The target is the ferric uptake regulation protein from Chloroflexota.

Target sequence: MSNHDSPGVIALRRAGYRLTSPRLVILDALENCGGHTTAAELLQAVTTRDPSIGRASVFRTLDLMVKLGIIWTTVQGGSTIHYMLMPQGHHHHIICTGCGLRVEFEDCVLGTLVKSLEERFGFQIEGHLLELYGHCPQCRHKTPPSEGETLP

Starting binder sequence: MKKSSFEEEIFQAFKKELKSKLREFSEEKNDDIVEKLLAFLDDENNEFEDVFFGLRHFQRRSRDPELRELLKKEREIFLRLMDFIDENQ

Predicted complex (target, then binder):
Amino acid sequence: MSNHDSPGVIALRRAGYRLTSPRLVILDALENCGGHTTAAELLQAVTTRDPSIGRASVFRTLDLMVKLGIIWTTVQGGSTIHYMLMPQGHHHHIICTGCGLRVEFEDCVLGTLVKSLEERFGFQIEGHLLELYGHCPQCRHKTPPSEGETLP
Amino acid sequence: MKKSSFEEEIFQAFKKELKSKLREFSEEKNDDIVEKLLAFLDDENNEFEDVFFGLRHFQRRSRDPELRELLKKEREIFLRLMDFIDENQ
């Protein structure tokens, strides 16, 4: 861990929010889960760290962090919501459909495209999620996952 | 975390009412987010936490202002129900 504030802390400050104990506890819990967790796991981790934080307070805080682009949600397995800590409100994955390997890549790949779209449409683009699916080097040398396999 | 039968009853009623509202919405408009959300809510494996955060997830992805407002209101109702349950453990 560096001595610098985490991206989530910086984003909260920039948006004008105070760094309350629930907000800091939740960010720390999410970071300790590798920046990716389920709601149930996060609630347990928060309760373990500070039992005085109520469930509704956790839910309100997560809602705020999603609104601010600090964390992002995805649905996995059809019904389970996962939370991901998102530096700068952007998140890019390549997901192996054979083994579930996830690779993240840098925003600079899309930087010129995003600027072009802002100019063309007059939007201030505040974030995006890009997920790509395919086969990692290990899986592309094996049987393709087209028969009976589902995305992870 | 172990949930009481009272808590479970409240969240099942919430889900039932939400599904009814979404079906009425889909009778008026074709919307792929509504279809995905109904499938999400029909999955018996989700926990109540998944329902709340699913509403936020699908609201963020919706292009329809009426659906976005509906999901915002339903999340507010959920939080009030959670406050009530937690206060009356």

All structures and effects described here come from a prediction model, and real binding may differ.

Problem. What happens when the binder takes four mutations together: E to Y at position 7, F to L at position 58, R to F at position 61 and L to R at position 79?

Solution. Predicted binding is reduced, and the starting binder remains the working design. Originally, E7 forms a salt bridge with target R55, F58 rests against target V75, R61 grazes the target, and L79 contacts target F59 and R60. The variant cannot be placed reliably. An arginine near target R60 might be repelled, but no single mutation can be blamed.

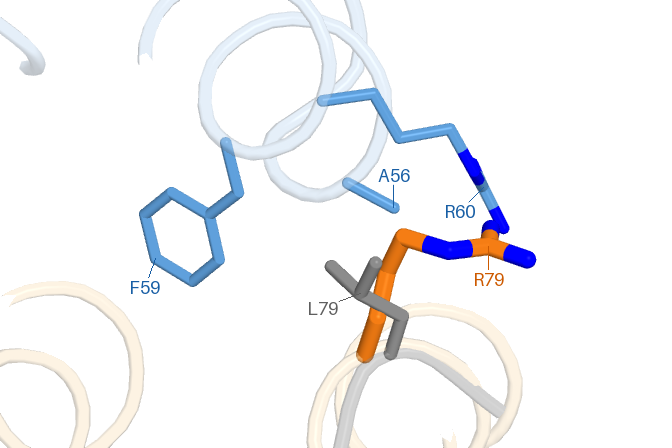
L to R at position 79, overlaid on the earlier pose near target A56, F59 and R60, with the old side chain gray, the new one orange and the target's residues blue. Dashes in these pictures mark polar contacts in a single prediction; the discussion ignores those that don't recur across predictions.

Problem. What does E to L at position 49, in the binder's third helix, do?

Solution. Computed binding goes up sharply, and the mutation is kept. The glutamate lay against target L43 and F59; leucine holds both and adds A39. This greasy patch probably suits a hydrocarbon side chain better than a charge that must shed water. The binder also shifts, bringing its E47 against target A39 and A40.

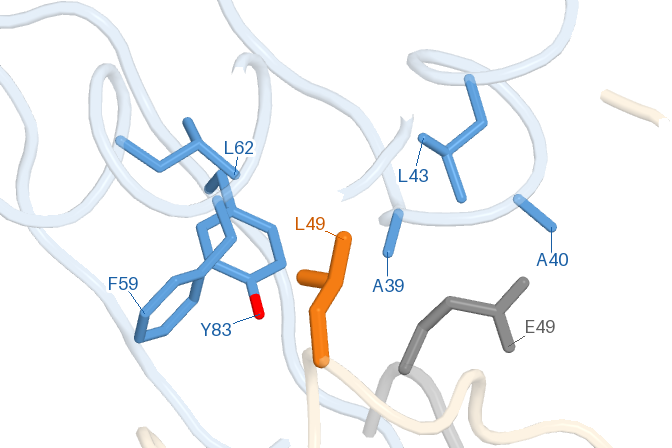
E to L at position 49, with target A39, L43, F59 and L62.

Problem. How does D to E at position 83, in the fourth helix, compare?

Solution. Predicted affinity decreases, so D83 stays. Both acids pair with target R60, and the longer one also reaches target A56. The cost may lie elsewhere, as binder N46 loses its hydrogen bond to the backbone of target S79 and binder F53 leaves target F59.

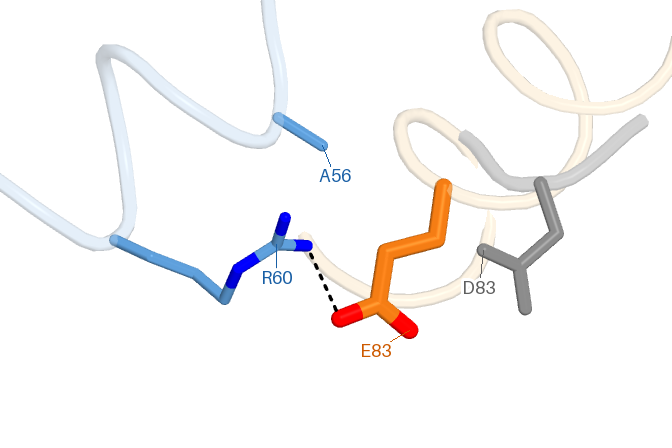
D to E at position 83, with target A56 and R60.

Problem. What follows from E to A at position 47, in the loop before the third helix?

Solution. The mutation is expected to hurt badly and is dropped. Glutamate lies across target A39, A40 and L43, whereas alanine only brushes A39. Though charged at its tip, glutamate has a carbon stem that seems to provide useful packing.

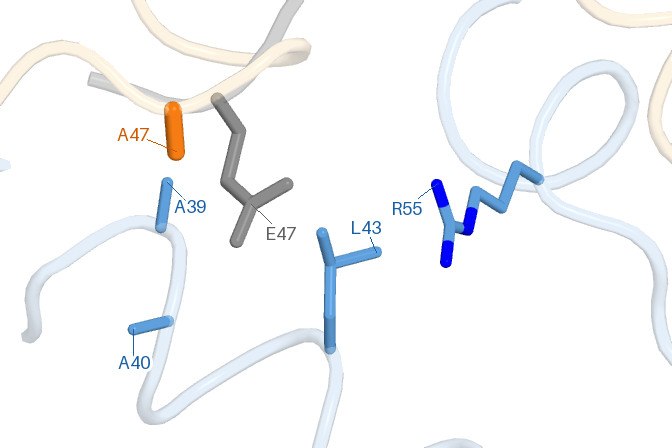
E to A at position 47, with target A39, A40, L43 and R55.

Problem. What is the effect of F to I at position 40, in the second helix?

Solution. Predicted binding is improved, and I40 joins the working design. Phenylalanine touched target S79 and I81, while isoleucine keeps only S79. The smaller side chain may let the binder settle differently: its E47 now pairs with target R55 as E7 lets go, its F48 meets target F59, and its L49 reaches target L62.

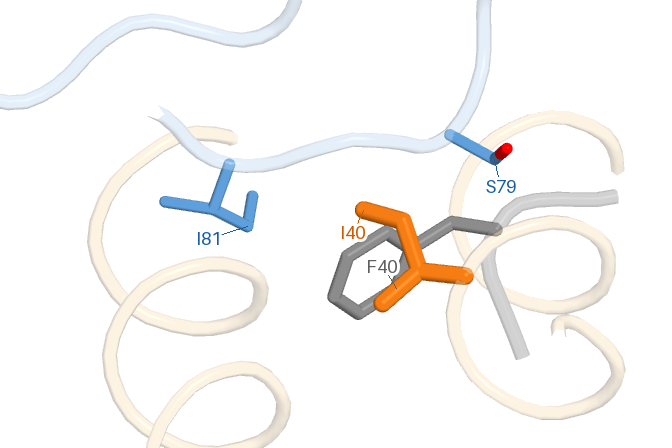
F to I at position 40, with target S79 and I81.

Problem. How does the design respond to F to W at position 53, in the third helix?

Solution. Computed binding goes down steeply, and F53 is retained. Phenylalanine nestles among target F59, L62, D63, V66, T73 and Y83. With tryptophan, no dependable binding arrangement emerges, suggesting that the double ring is too bulky for this pocket.

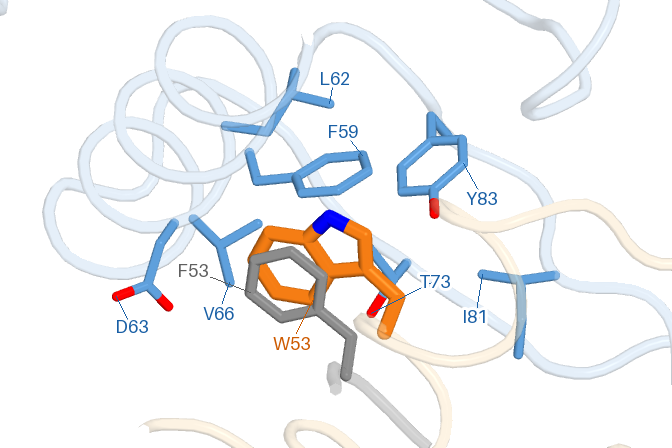
F to W at position 53, with target F59, L62, D63, V66, T73 and Y83.

Problem. What comes of I to L at position 85, in the fourth helix?

Solution. Predicted affinity decreases, and the mutation is discarded. Neither side chain keeps contact with the target. Binder E8 and E47 give up their salt bridges with target R55 while E7 regains one, but the contacts do not explain why.

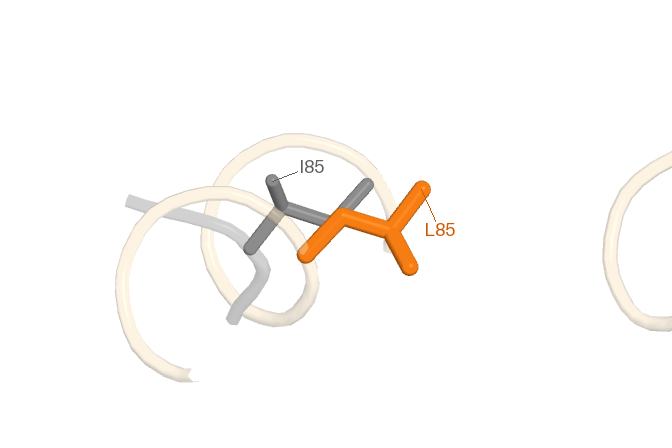
I to L at position 85, with no target residue near enough to draw.

Problem. What results from combining F to M at position 58, F to R at position 78, L to E at position 79 and D to N at position 86?

Solution. Predicted binding is greatly reduced, and none is kept. Methionine still touches target V75, but the charged residues at 78 and 79 both abandon target F59. N86 trades a salt bridge with target R60 for packing and a backbone hydrogen bond, and the binder shifts. Uncovering F59 is a plausible cause, though this round cannot isolate it.

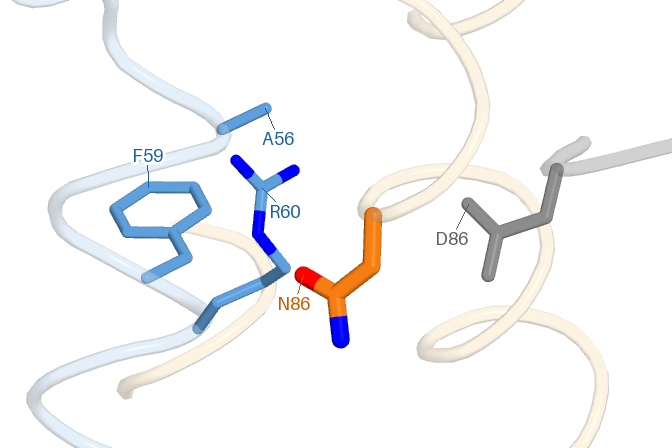
D to N at position 86, with the old binder overlaid on the new pose near target A56, F59 and R60.

Problem. Where does L to G at position 49 lead?

Solution. Computed binding falls a long way, so leucine stays. It fits against target A39, F59, L62 and Y83, a patch that glycine scarcely reaches. Glycine may also loosen the helix. Together with the earlier glutamate, this suggests that the site needs both bulk and hydrophobicity.

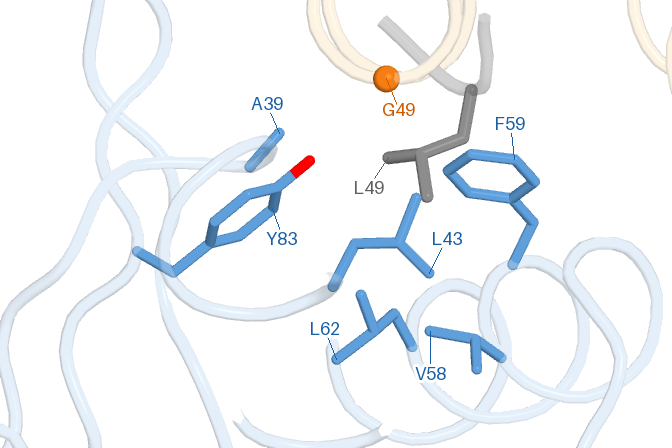
L to G at position 49, with target A39, F59, L62 and Y83.

Problem. What about E to D at position 47?

Solution. Predicted affinity decreases markedly, and E47 remains. Aspartate preserves the salt bridge with target R55 but loses the packing on target A39, A40 and L43. As with alanine, the side chain appears too short, and charge alone does not compensate.

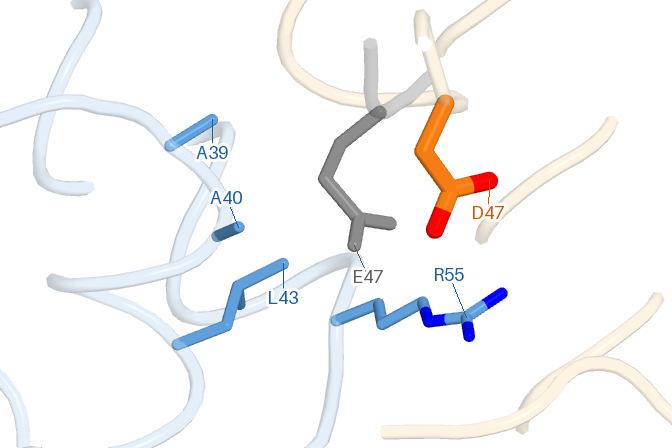
E to D at position 47, with target A39, A40, L43 and R55.

Problem. How does the binder fare with N to D at position 46, F to L at position 53, R to A at position 56 and F to Y at position 78?

Solution. The set is expected to hurt considerably and is left behind. Position 46 loses its hydrogen bond to the backbone of target S79, position 56 leaves target V66, and position 78 leaves target F59. Leucine at 53 touches only target I81 and Y83, missing most of the pocket. Any of these losses could contribute.

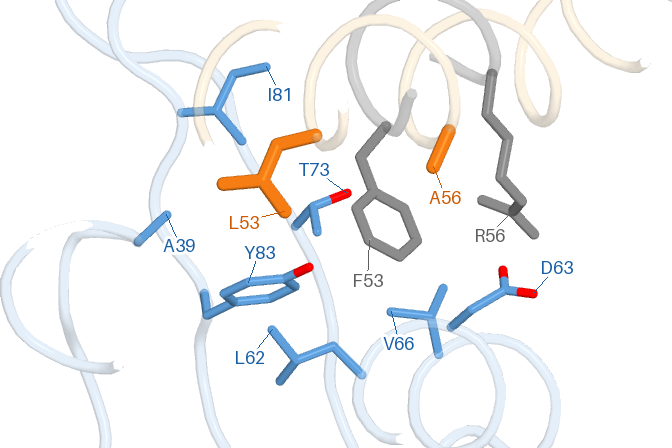
F to L at position 53 and R to A at position 56, with target L62, D63, V66, I81 and Y83.

Problem. What does F to Y at position 53 bring?

Solution. Computed binding goes down substantially, leaving the working design as it was. Tyrosine keeps target V66, T73 and Y83 but loses F59, L62 and D63. The added hydroxyl probably lacks room or a partner, consistent with the snug fit suggested by tryptophan.

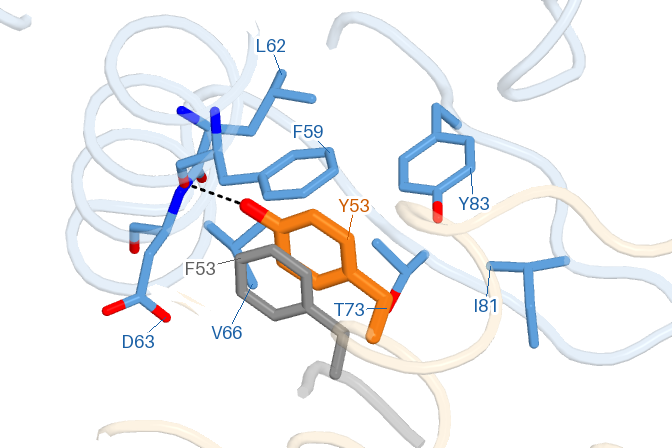
F to Y at position 53, with target F59, L62, D63, V66, T73 and Y83.

Problem. How does E to D at position 7, in the first helix, play out?

Solution. Predicted binding is essentially unchanged, and E7 stays. In this working design it only grazes target R55, so little seems to be lost when the shorter aspartate makes no lasting contact.

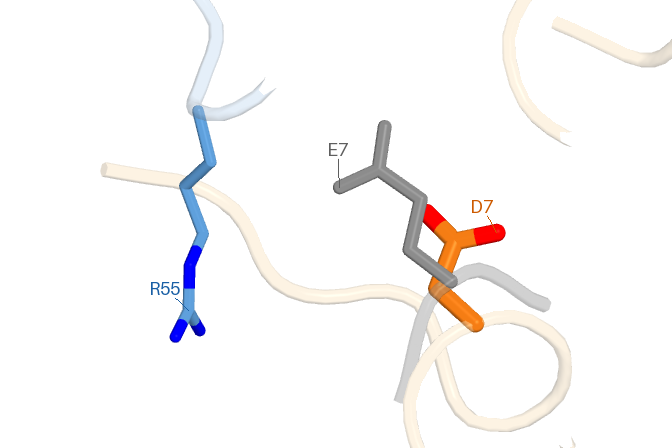
E to D at position 7, with target R55.

Problem. What is the consequence of F to G at position 58, in the third helix?

Solution. Predicted affinity decreases, so the mutation is set aside. Phenylalanine covers target V75, which glycine cannot do. Binder H57 gains hydrogen bonds to target T73, but these apparently fail to offset the lost packing and perhaps a floppier helix.

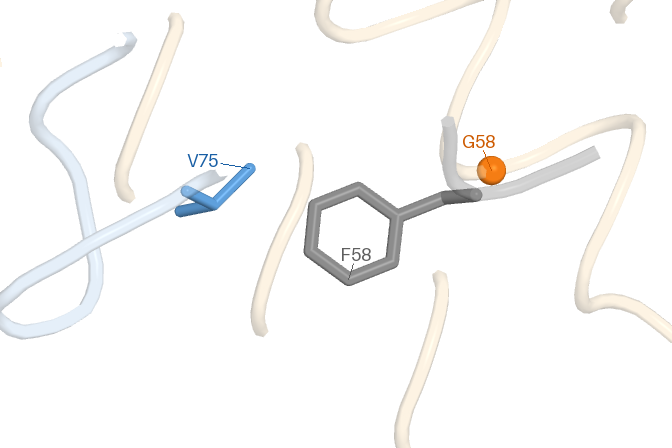
F to G at position 58, with target V75.

Problem. What happens with F to R at position 48, F to M at position 53, L to M at position 55 and M to V at position 82?

Solution. Computed binding goes up, and all four enter the working design. R48 still contacts target F59, despite sitting near the like charge of target R55. M53 keeps target L62, D63, V66 and Y83, perhaps because it can bend to fit, while giving up F59 and T73. Binder position 55 stays clear of the target, and V82 adds target R55 to A56 and F59. Binder R56 also forms a salt bridge with target D63. The credit cannot be divided among the mutations.

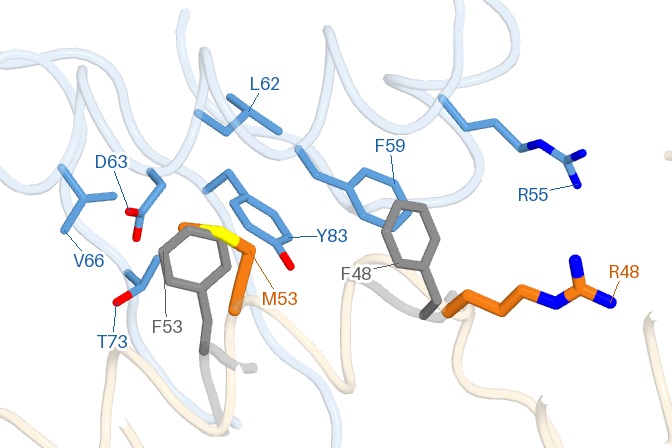
F to M at position 53 and F to R at position 48, with target R55, F59, L62, D63, V66 and Y83.

Problem. What does R to I at position 75, in the fourth helix, change?

Solution. Computed binding stays about level, and R75 is retained. Isoleucine loses the salt bridge with target D63 and makes no steady contact of its own. The bridge may be dispensable because binder R56 also pairs with D63.

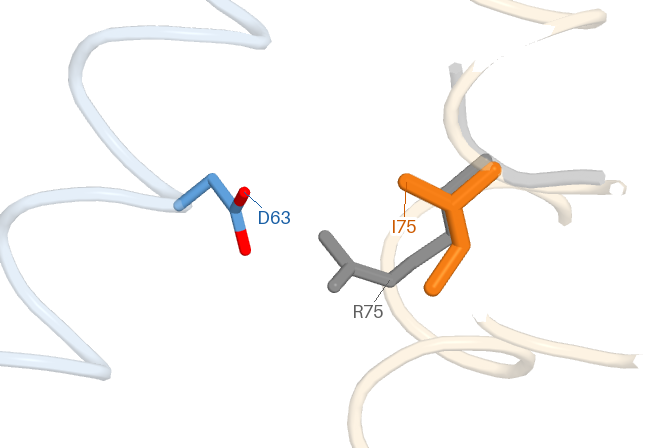
R to I at position 75, with target D63.

The best design overall carries I40, R48, L49, M53, M55 and V82. Its interface is modelled with confidence, and its predicted binding is far stronger than that of the starting binder.

Final sequence: MKKSSFEEEIFQAFKKELKSKLREFSEEKNDDIVEKLLAILDDENNERLDVFMGMRHFQRRSRDPELRELLKKEREIFLRLVDFIDENQ

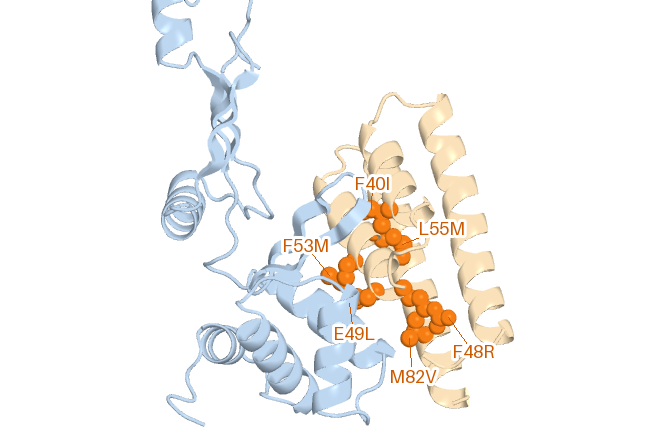
The final complex, with the target pale blue, the binder pale orange and the side chains that differ from the start as orange spheres.

The predictions favor a binder that covers the hydrophobic surface around target F59, chiefly with its third helix. Position 49 wants a substantial nonpolar side chain such as leucine. Position 53 suits phenylalanine or, at least alongside its companion mutations, methionine. Position 47 needs glutamate's reach across target A39, A40 and L43. Isoleucine is preferred to phenylalanine at 40, and phenylalanine to glycine at 58, against target V75. Nonpolar residues at 78 and 79 also cover target F59, though they are tested only in groups.

Around this core, binder R56 pairs with target D63, binder D83 with target R60, and binder D86 with target R55, while the exact side chains at 7 and 75 appear less important. The predictions argue against tryptophan or tyrosine at 53, glutamate or glycine at 49, shorter side chains at 47, and even the conservative swaps to glutamate at 83 and leucine at 85.